Biochemist: Our target is the DNA-binding subunit of replication protein A, the 70 kDa chain, from ants (Formicidae); the stretch shown may be a single domain. The binder is a nanobody. Both chains are numbered straight along the sequences shown, not by an antibody scheme.

Target sequence: MYNLTEGALEKIMRDIDVPNPVLQVLSYKKLPRNANKDGSGNDRFRLLISDGQKLNSFTMLSAQLNDLITKNILNDYAICEITKYFMSSVYNNGEYKRVMLILDMEVLVSGDQVGNKIGNPTNIEMKP

Starting nanobody: QVQLQESGGGSVQAGGSLTLSCAASGYTISNYAMGWFRQAPGKENEGVAAISSDGGSTTYADSVKGRFTISRDNAKDTVYLRMNSLKPEDTAIYYCASGLRGLDLNVPPDYWGQGTQVTVSS

In silico complex, binder last:
Amino acid sequence: MYNLTEGALEKIMRDIDVPNPVLQVLSYKKLPRNANKDGSGNDRFRLLISDGQKLNSFTMLSAQLNDLITKNILNDYAICEITKYFMSSVYNNGEYKRVMLILDMEVLVSGDQVGNKIGNPTNIEMKP
Amino acid sequence: QVQLQESGGGSVQAGGSLTLSCAASGYTISNYAMGWFRQAPGKENEGVAAISSDGGSTTYADSVKGRFTISRDNAKDTVYLRMNSLKPEDTAIYYCASGLRGLDLNVPPDYWGQGTQVTVSS
């Protein structure tokens, strides 16, 4: 059984370093694919993540981790250790949104074994 | 499996120069835009420079225009960032990246290297 790193998401959104937070991935969504001339053409996934107290829906998985999803290693409710991430600003609909980009992670507990959302987390407020 | 490996980082006095290199493996870069991103302590990751697949177009962050030059050698699967007139503000971990959406430094790329430290002392 793993304890989530409660409070991690608020700190991360305030640019306070949280090394290797343990978070729950509640779900993921494949973003619409746009092949472009100078792009890779890989699928991109947006994650809904939780630290047990707060949710963040503006989290993207680096395409180099897509195998975690396609091989069903990462699935709904999985508990993960995030070993590398950045905060970045992305321009969308006339404004900048802060996005957490996950570059490396380890699935500690399969979502099938966890089976449910841990706690009752609420949405986190992000600053541009 | 795409791997990007940066080299050429280090410490330099303000006003100095460094050239970063990024070697790609498992991946032929000639079909892809390439870029450099950086992260200073306590700050967000930011785009620095991008170059189109054929080298014909480049984009730079305002903070580095006129001082930094991105280039590529597709035969060697290598991208370069020549950094001149370095300032303490340029101190950061520099990341090579691929899979950009055009040359847009505001859109996260698909593939990232491990990073190389650049430290500029006053």

How does the starting design sit?

Structural biologist: Remember that every structure and binding effect we discuss is computed, not measured at the bench. In the model, the nanobody leans on the target with its framework as well as its loops. Framework E44 forms a salt bridge with target R98, though target D15, also negative, is close by. The backbone of N45 pairs with that of target M87, and W112 packs against target F86, L101 and L103. In CDR3, D110 forms a salt bridge with target R44 and hydrogen-bonds to target S40, while Y111 reaches target N42 and Q64. On the other side, A33 in CDR1 and S53 in CDR2 both meet target D38.

Biochemist: Take that as the incumbent. What does A33P+N106V do, one mutation in CDR1 and one in CDR3?

Structural biologist: This mutant is expected to reduce affinity, so the incumbent stays. A33 packs on target D38 and shares a backbone hydrogen bond with it; N106 only grazes target S89, V90, Y91 and Y96. The mutant's own placement is uncertain, so its new contacts can't be read. Proline's rigid ring may disturb the pairing at D38, but the two mutations aren't separated.

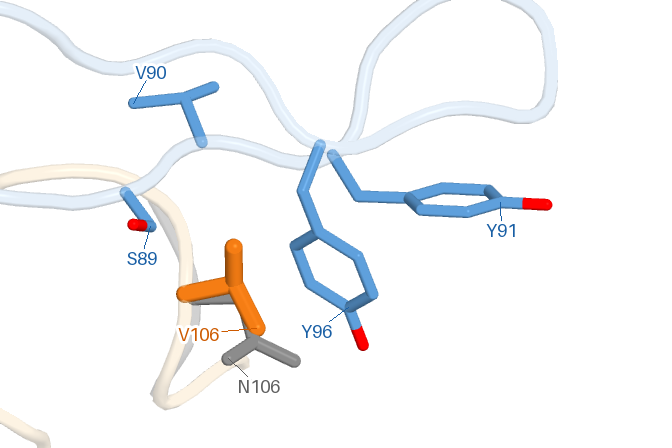
N106V in close-up, with the old side chain gray, the new one orange and target residues S89, V90, Y91 and Y96 blue. These views use one predicted model apiece and draw its polar contacts as dashes; only those that persist from model to model count as bonds in the text.

Biochemist: And N31I+L100D, again CDR1 plus CDR3?

Structural biologist: Computed binding goes down, and the incumbent holds. Originally N31 lightly touches target D38, and L100 skims N36, D38 and G39. No reliable docking emerges for the mutant. A likely contributor is L100D, which brings a negative charge near the negative D38.

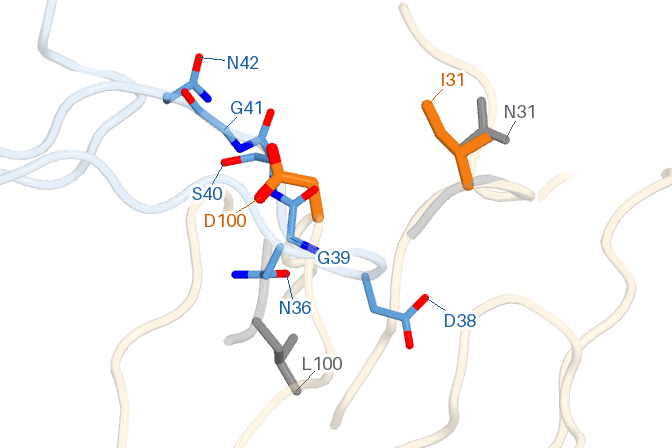
N31I and L100D laid onto the earlier design's pose, near target residues N36, D38, G39, S40, G41 and N42.

Biochemist: R101 sits close to target R44, two positive charges together. What about R101Q+D110I?

Structural biologist: It is predicted to be harmful, and we keep the incumbent. R101 does pack along R44 despite the like charge. D110 has the salt bridge to R44, the hydrogen bond to S40, a backbone hydrogen bond to S62 and packing on A63. Isoleucine has neither charge nor polarity, so it can't replace the first two. The mutant's actual contacts remain unclear.

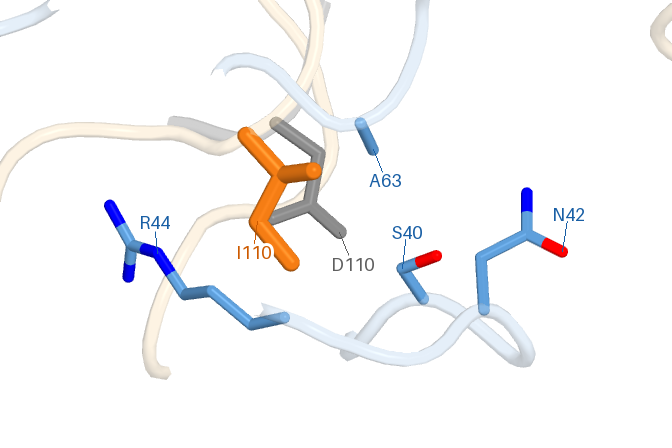
D110I in close-up, with target residues S40, N42, R44 and A63.

Biochemist: Then keep the charge: S52G+D110E, with S52 in CDR2?

Structural biologist: That mutant scores below the incumbent, which is retained. S52 merely brushes target D38, while D110 holds the same R44 and S40 contacts as before. Glutamate preserves the negative charge but is longer, and that extra length may not fit. The model doesn't settle on a binding pose, and S52G could share the blame.

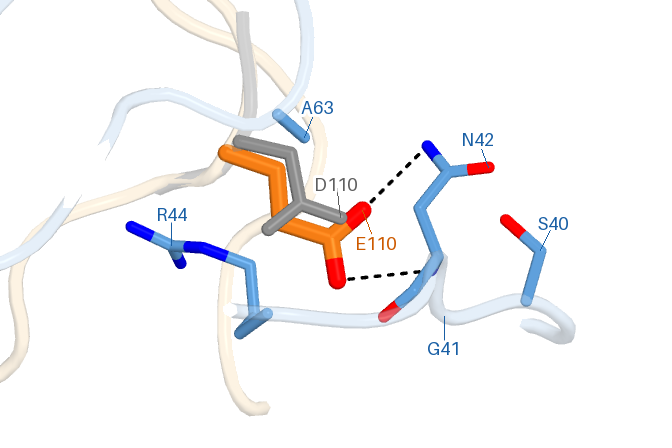
D110E in close-up, with target residues S40, G41, N42, R44 and A63.

Biochemist: Would an aromatic do at that position? Try N31V+D110F.

Structural biologist: It is expected to hurt, so nothing is carried forward. N31 has only its slight contact with target D38 to lose. Phenylalanine at 110 is bulky and uncharged, a poor stand-in for an aspartate bonded to target R44 and S40. Where the mutant would sit is too uncertain to list new contacts.

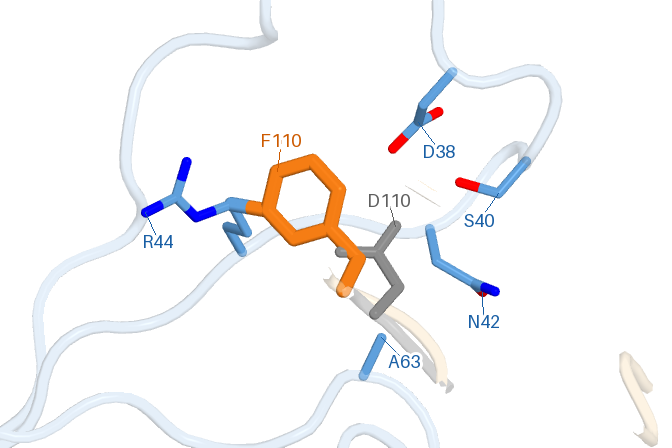
D110F in close-up, with target residues D38, S40, N42, R44 and A63.

Biochemist: How about N106P+D110E, both in CDR3?

Structural biologist: Affinity is predicted to fall, and the incumbent stands. N106 makes only glancing contact with target S89, V90, Y91 and Y96; D110 is the residue with firm bonds, to R44, S40 and S62. Glutamate's added length is again a plausible problem, though proline could also reshape the loop. The unsettled pose can't tell us which matters more.

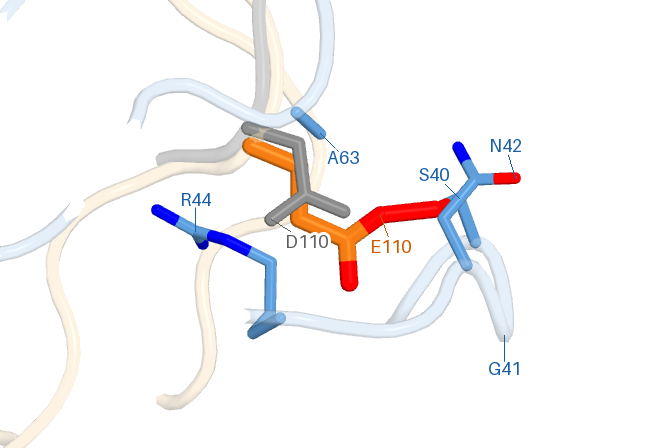
D110E in close-up, here from the mutant that also carries N106P, with target residues S40, G41, N42, R44 and A63.

Biochemist: Next, A33G+P108R: a smaller residue in CDR1, a much larger one in CDR3.

Structural biologist: Computed binding drops, leaving the incumbent in place. A33 packs on target D38 and pairs with its backbone; P108 packs on V90 and makes a backbone hydrogen bond to R44. Arginine is longer and more flexible than proline, which may unsettle that contact. No trustworthy arrangement of the mutant is available to confirm it.

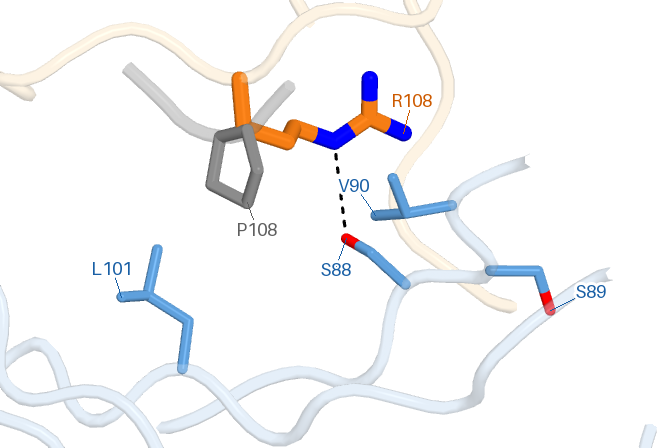
P108R in close-up, with target residues S88, S89, V90 and L101.

Biochemist: Could a negative charge opposite target R44 help? R101D+D110E.

Structural biologist: This mutant is predicted to be harmful too, and the incumbent remains. R101 packs on R44, and D110 already supplies a salt bridge to it. Aspartate at 101 removes the like charge but is much shorter than arginine, so it may lose that packing. D110E comes along as well, and the mutant's fit is not confidently modelled.

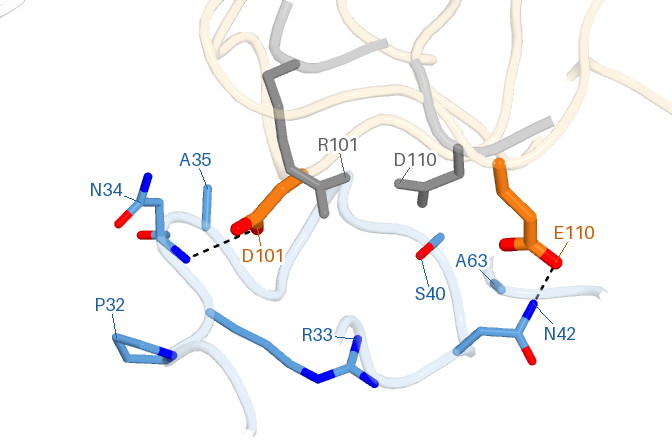
D110E and R101D in close-up, with target residues P32, R33, N34, A35, S40, N42 and A63.

Biochemist: Now Y32H+P109L, in CDR1 and CDR3?

Structural biologist: This mutant is expected to enhance affinity by a large margin. Y32H+P109L becomes the incumbent. Y32 lightly touches target D38, G39 and S40; H32 packs on S40. P109 skims R44, whereas L109 packs on R44, M60 and L101 and pairs with the backbone of A63. Elsewhere, N106 gains packing on V90 and a hydrogen bond to the backbone of Y91, while Q39 and Y95 lose their packing on F86. Leucine's greasy side chain suits M60 and L101, a probable part of the gain, although H32 arrives with it.

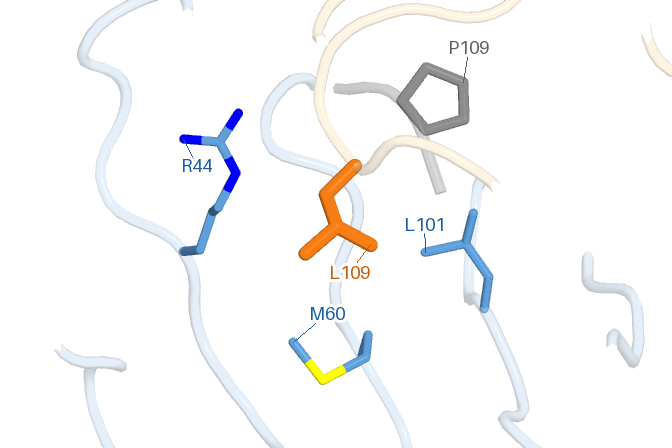
P109L in close-up, with target residues R44, M60 and L101.

Biochemist: From this new incumbent, what does H32Y+R101P do?

Structural biologist: Computed binding goes down sharply, so H32 and R101 stay. H32 packs on target S40, and R101 now packs on N34 while still lying near R44. Proline is too short to replace arginine's reach, a likely cost. The return to tyrosine may add to it, but the mutant has no dependable pose to separate them.

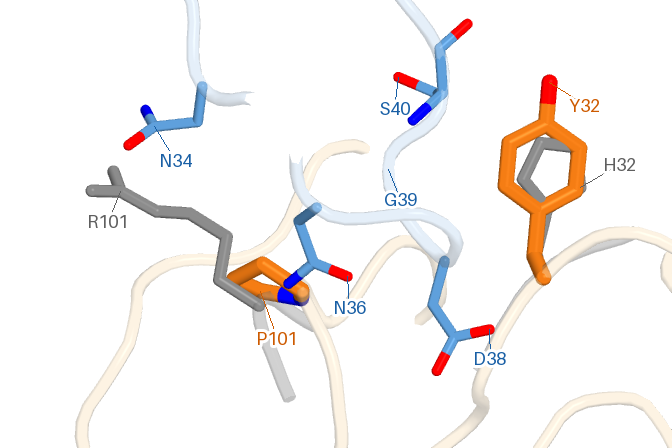
H32Y and R101P laid onto the earlier design's pose, near target residues N34, N36, D38, G39 and S40.

Biochemist: And R101P+P108L, which leaves H32 alone?

Structural biologist: It scores far below the incumbent, which we keep. R101 has its packing on target N34 to lose; P108 now makes only a faint contact with L101. Losing arginine's long side chain again fits the result. Leucine at 108 is also more flexible than proline, and without a firm pose its share is unknown.

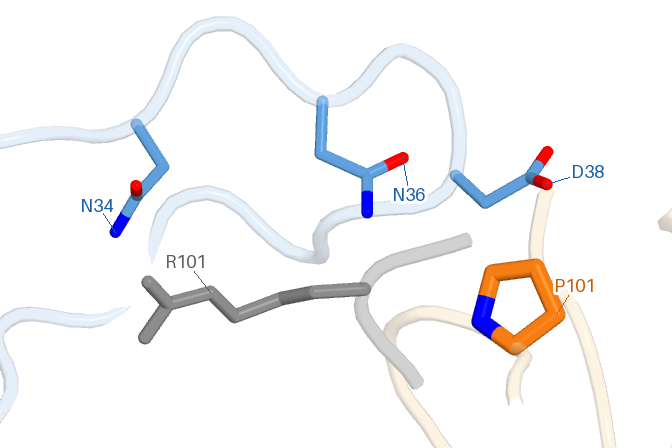
R101P laid onto the earlier design's pose, near target residues N34, N36 and D38.

Biochemist: What about H32R+D104N? D104 is in CDR3.

Structural biologist: The pair is predicted to be helpful, a plain gain, and H32R+D104N is carried forward alongside L109. Yet the contacts don't explain why. H32 packs on target S40, while R32 just touches G39. Position 104 has no steady target contact before or after. Each mutation's contribution is therefore open.

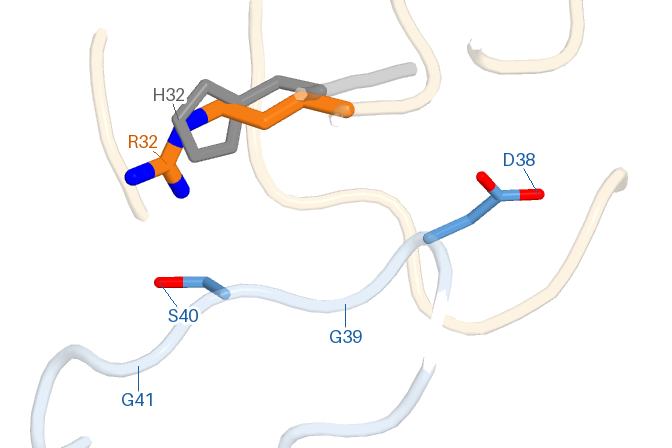
H32R in close-up, with target residues D38, G39, S40 and G41.

Biochemist: With R32, N104 and L109 in the incumbent, how does N106S+Y111F fare?

Structural biologist: It is expected to hurt badly, and the incumbent is unchanged. N106 packs on target V90 and Y91 and hydrogen-bonds to the backbone of Y91; S106 keeps no steady contact. F111 still packs on Q64, as Y111 does. R101 loses its packing on R44, while Q114 gains hydrogen bonds to K84 that don't compensate. Serine is shorter than asparagine, so lost reach at 106 is a reasonable suspect, not a proven one.

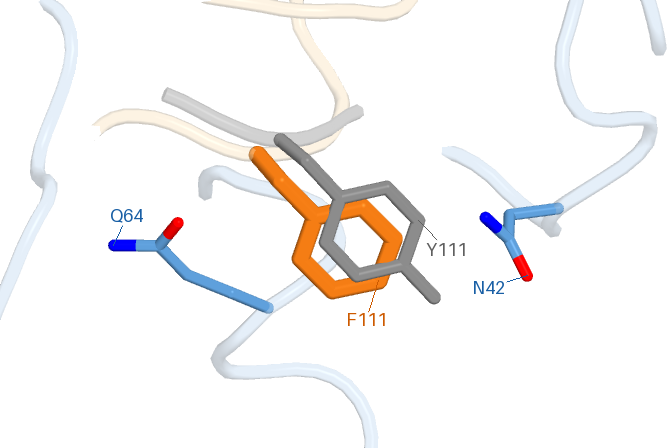
Y111F in close-up, with target residues N42 and Q64.

Biochemist: L100F+D110E, then: a larger greasy residue and a longer acid?

Structural biologist: Affinity is predicted to fall steeply; the incumbent survives. L100 lightly touches target D38. D110 hydrogen-bonds to S40, and its backbone bonds to S62 and Q64. The longer glutamate may again fit poorly, but phenylalanine's bulk can't be excluded, since the mutant isn't placed with confidence.

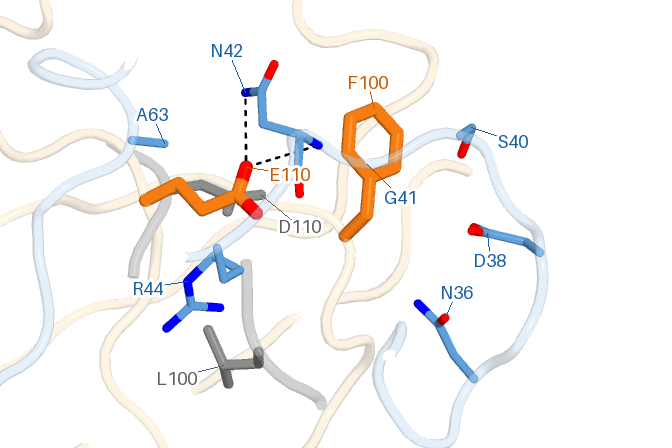
D110E and L100F in close-up, with target residues N36, D38, S40, G41, N42, R44 and A63.

Biochemist: And R32S+D110S, two small polar replacements?

Structural biologist: Computed binding falls a long way, so the incumbent stands. R32 only grazes target G39, while D110 holds S40, S62 and Q64. Serine is polar but smaller and uncharged, so it may not keep aspartate's hold on S40. R32S could matter as well; the mutant's uncertain pose leaves that unresolved.

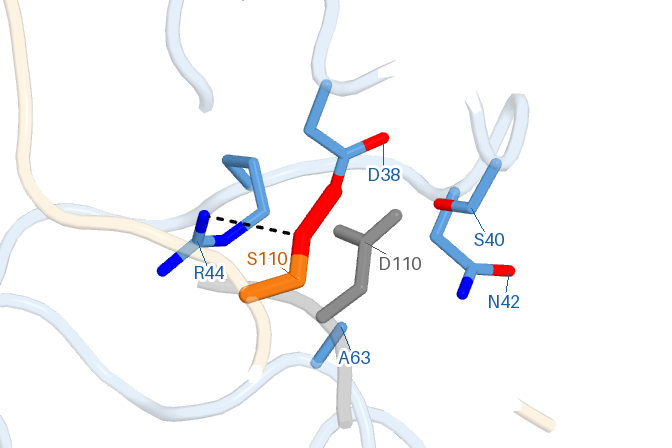
D110S in close-up, with target residues D38, S40, N42, R44 and A63.

Biochemist: So which design finishes on top?

Structural biologist: The incumbent with Y32R, D104N and P109L relative to the start. It is predicted to bind far better than the starting design, with a confidently modelled interface.

Final nanobody: QVQLQESGGGSVQAGGSLTLSCAASGYTISNRAMGWFRQAPGKENEGVAAISSDGGSTTYADSVKGRFTISRDNAKDTVYLRMNSLKPEDTAIYYCASGLRGLNLNVPLDYWGQGTQVTVSS

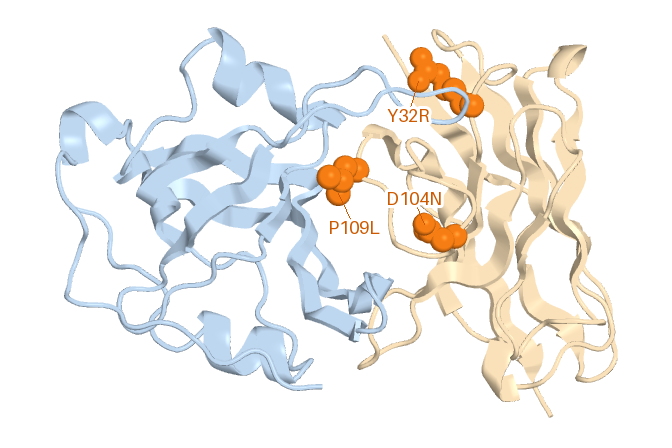
The whole final complex, target pale blue and nanobody pale orange, with side chains that differ from the start as orange spheres.

Biochemist: What does this target want from a binder?

Structural biologist: The predictions favor a greasy side chain at 109, facing target M60, L101 and the flank of R44. They favor aspartate at 110: isoleucine, phenylalanine, glutamate and serine all score worse, though always with a second mutation. At 106, asparagine can bond to the backbone of Y91; valine, proline and serine all appear in losing pairs. Keep a long side chain at 101, where glutamine, aspartate and proline fare no better, despite the nearby positive R44.

In the framework, the model leans on E44 for R98, N45 for backbone bonds to M87 and S88, and aromatic W112 for F86, L101 and L103. None of these was varied, so their importance is inferred from contacts alone. Y111 packs on Q64, but its hydroxyl's value isn't isolated.

Nearer D38, the predictions favor keeping A33 and L100, and avoiding added negative charge at 100. Proline at 108 also looks preferable to arginine or leucine. Arginine at 32 and asparagine at 104 belong to the best design, but treat them as a pair whose benefit is unexplained.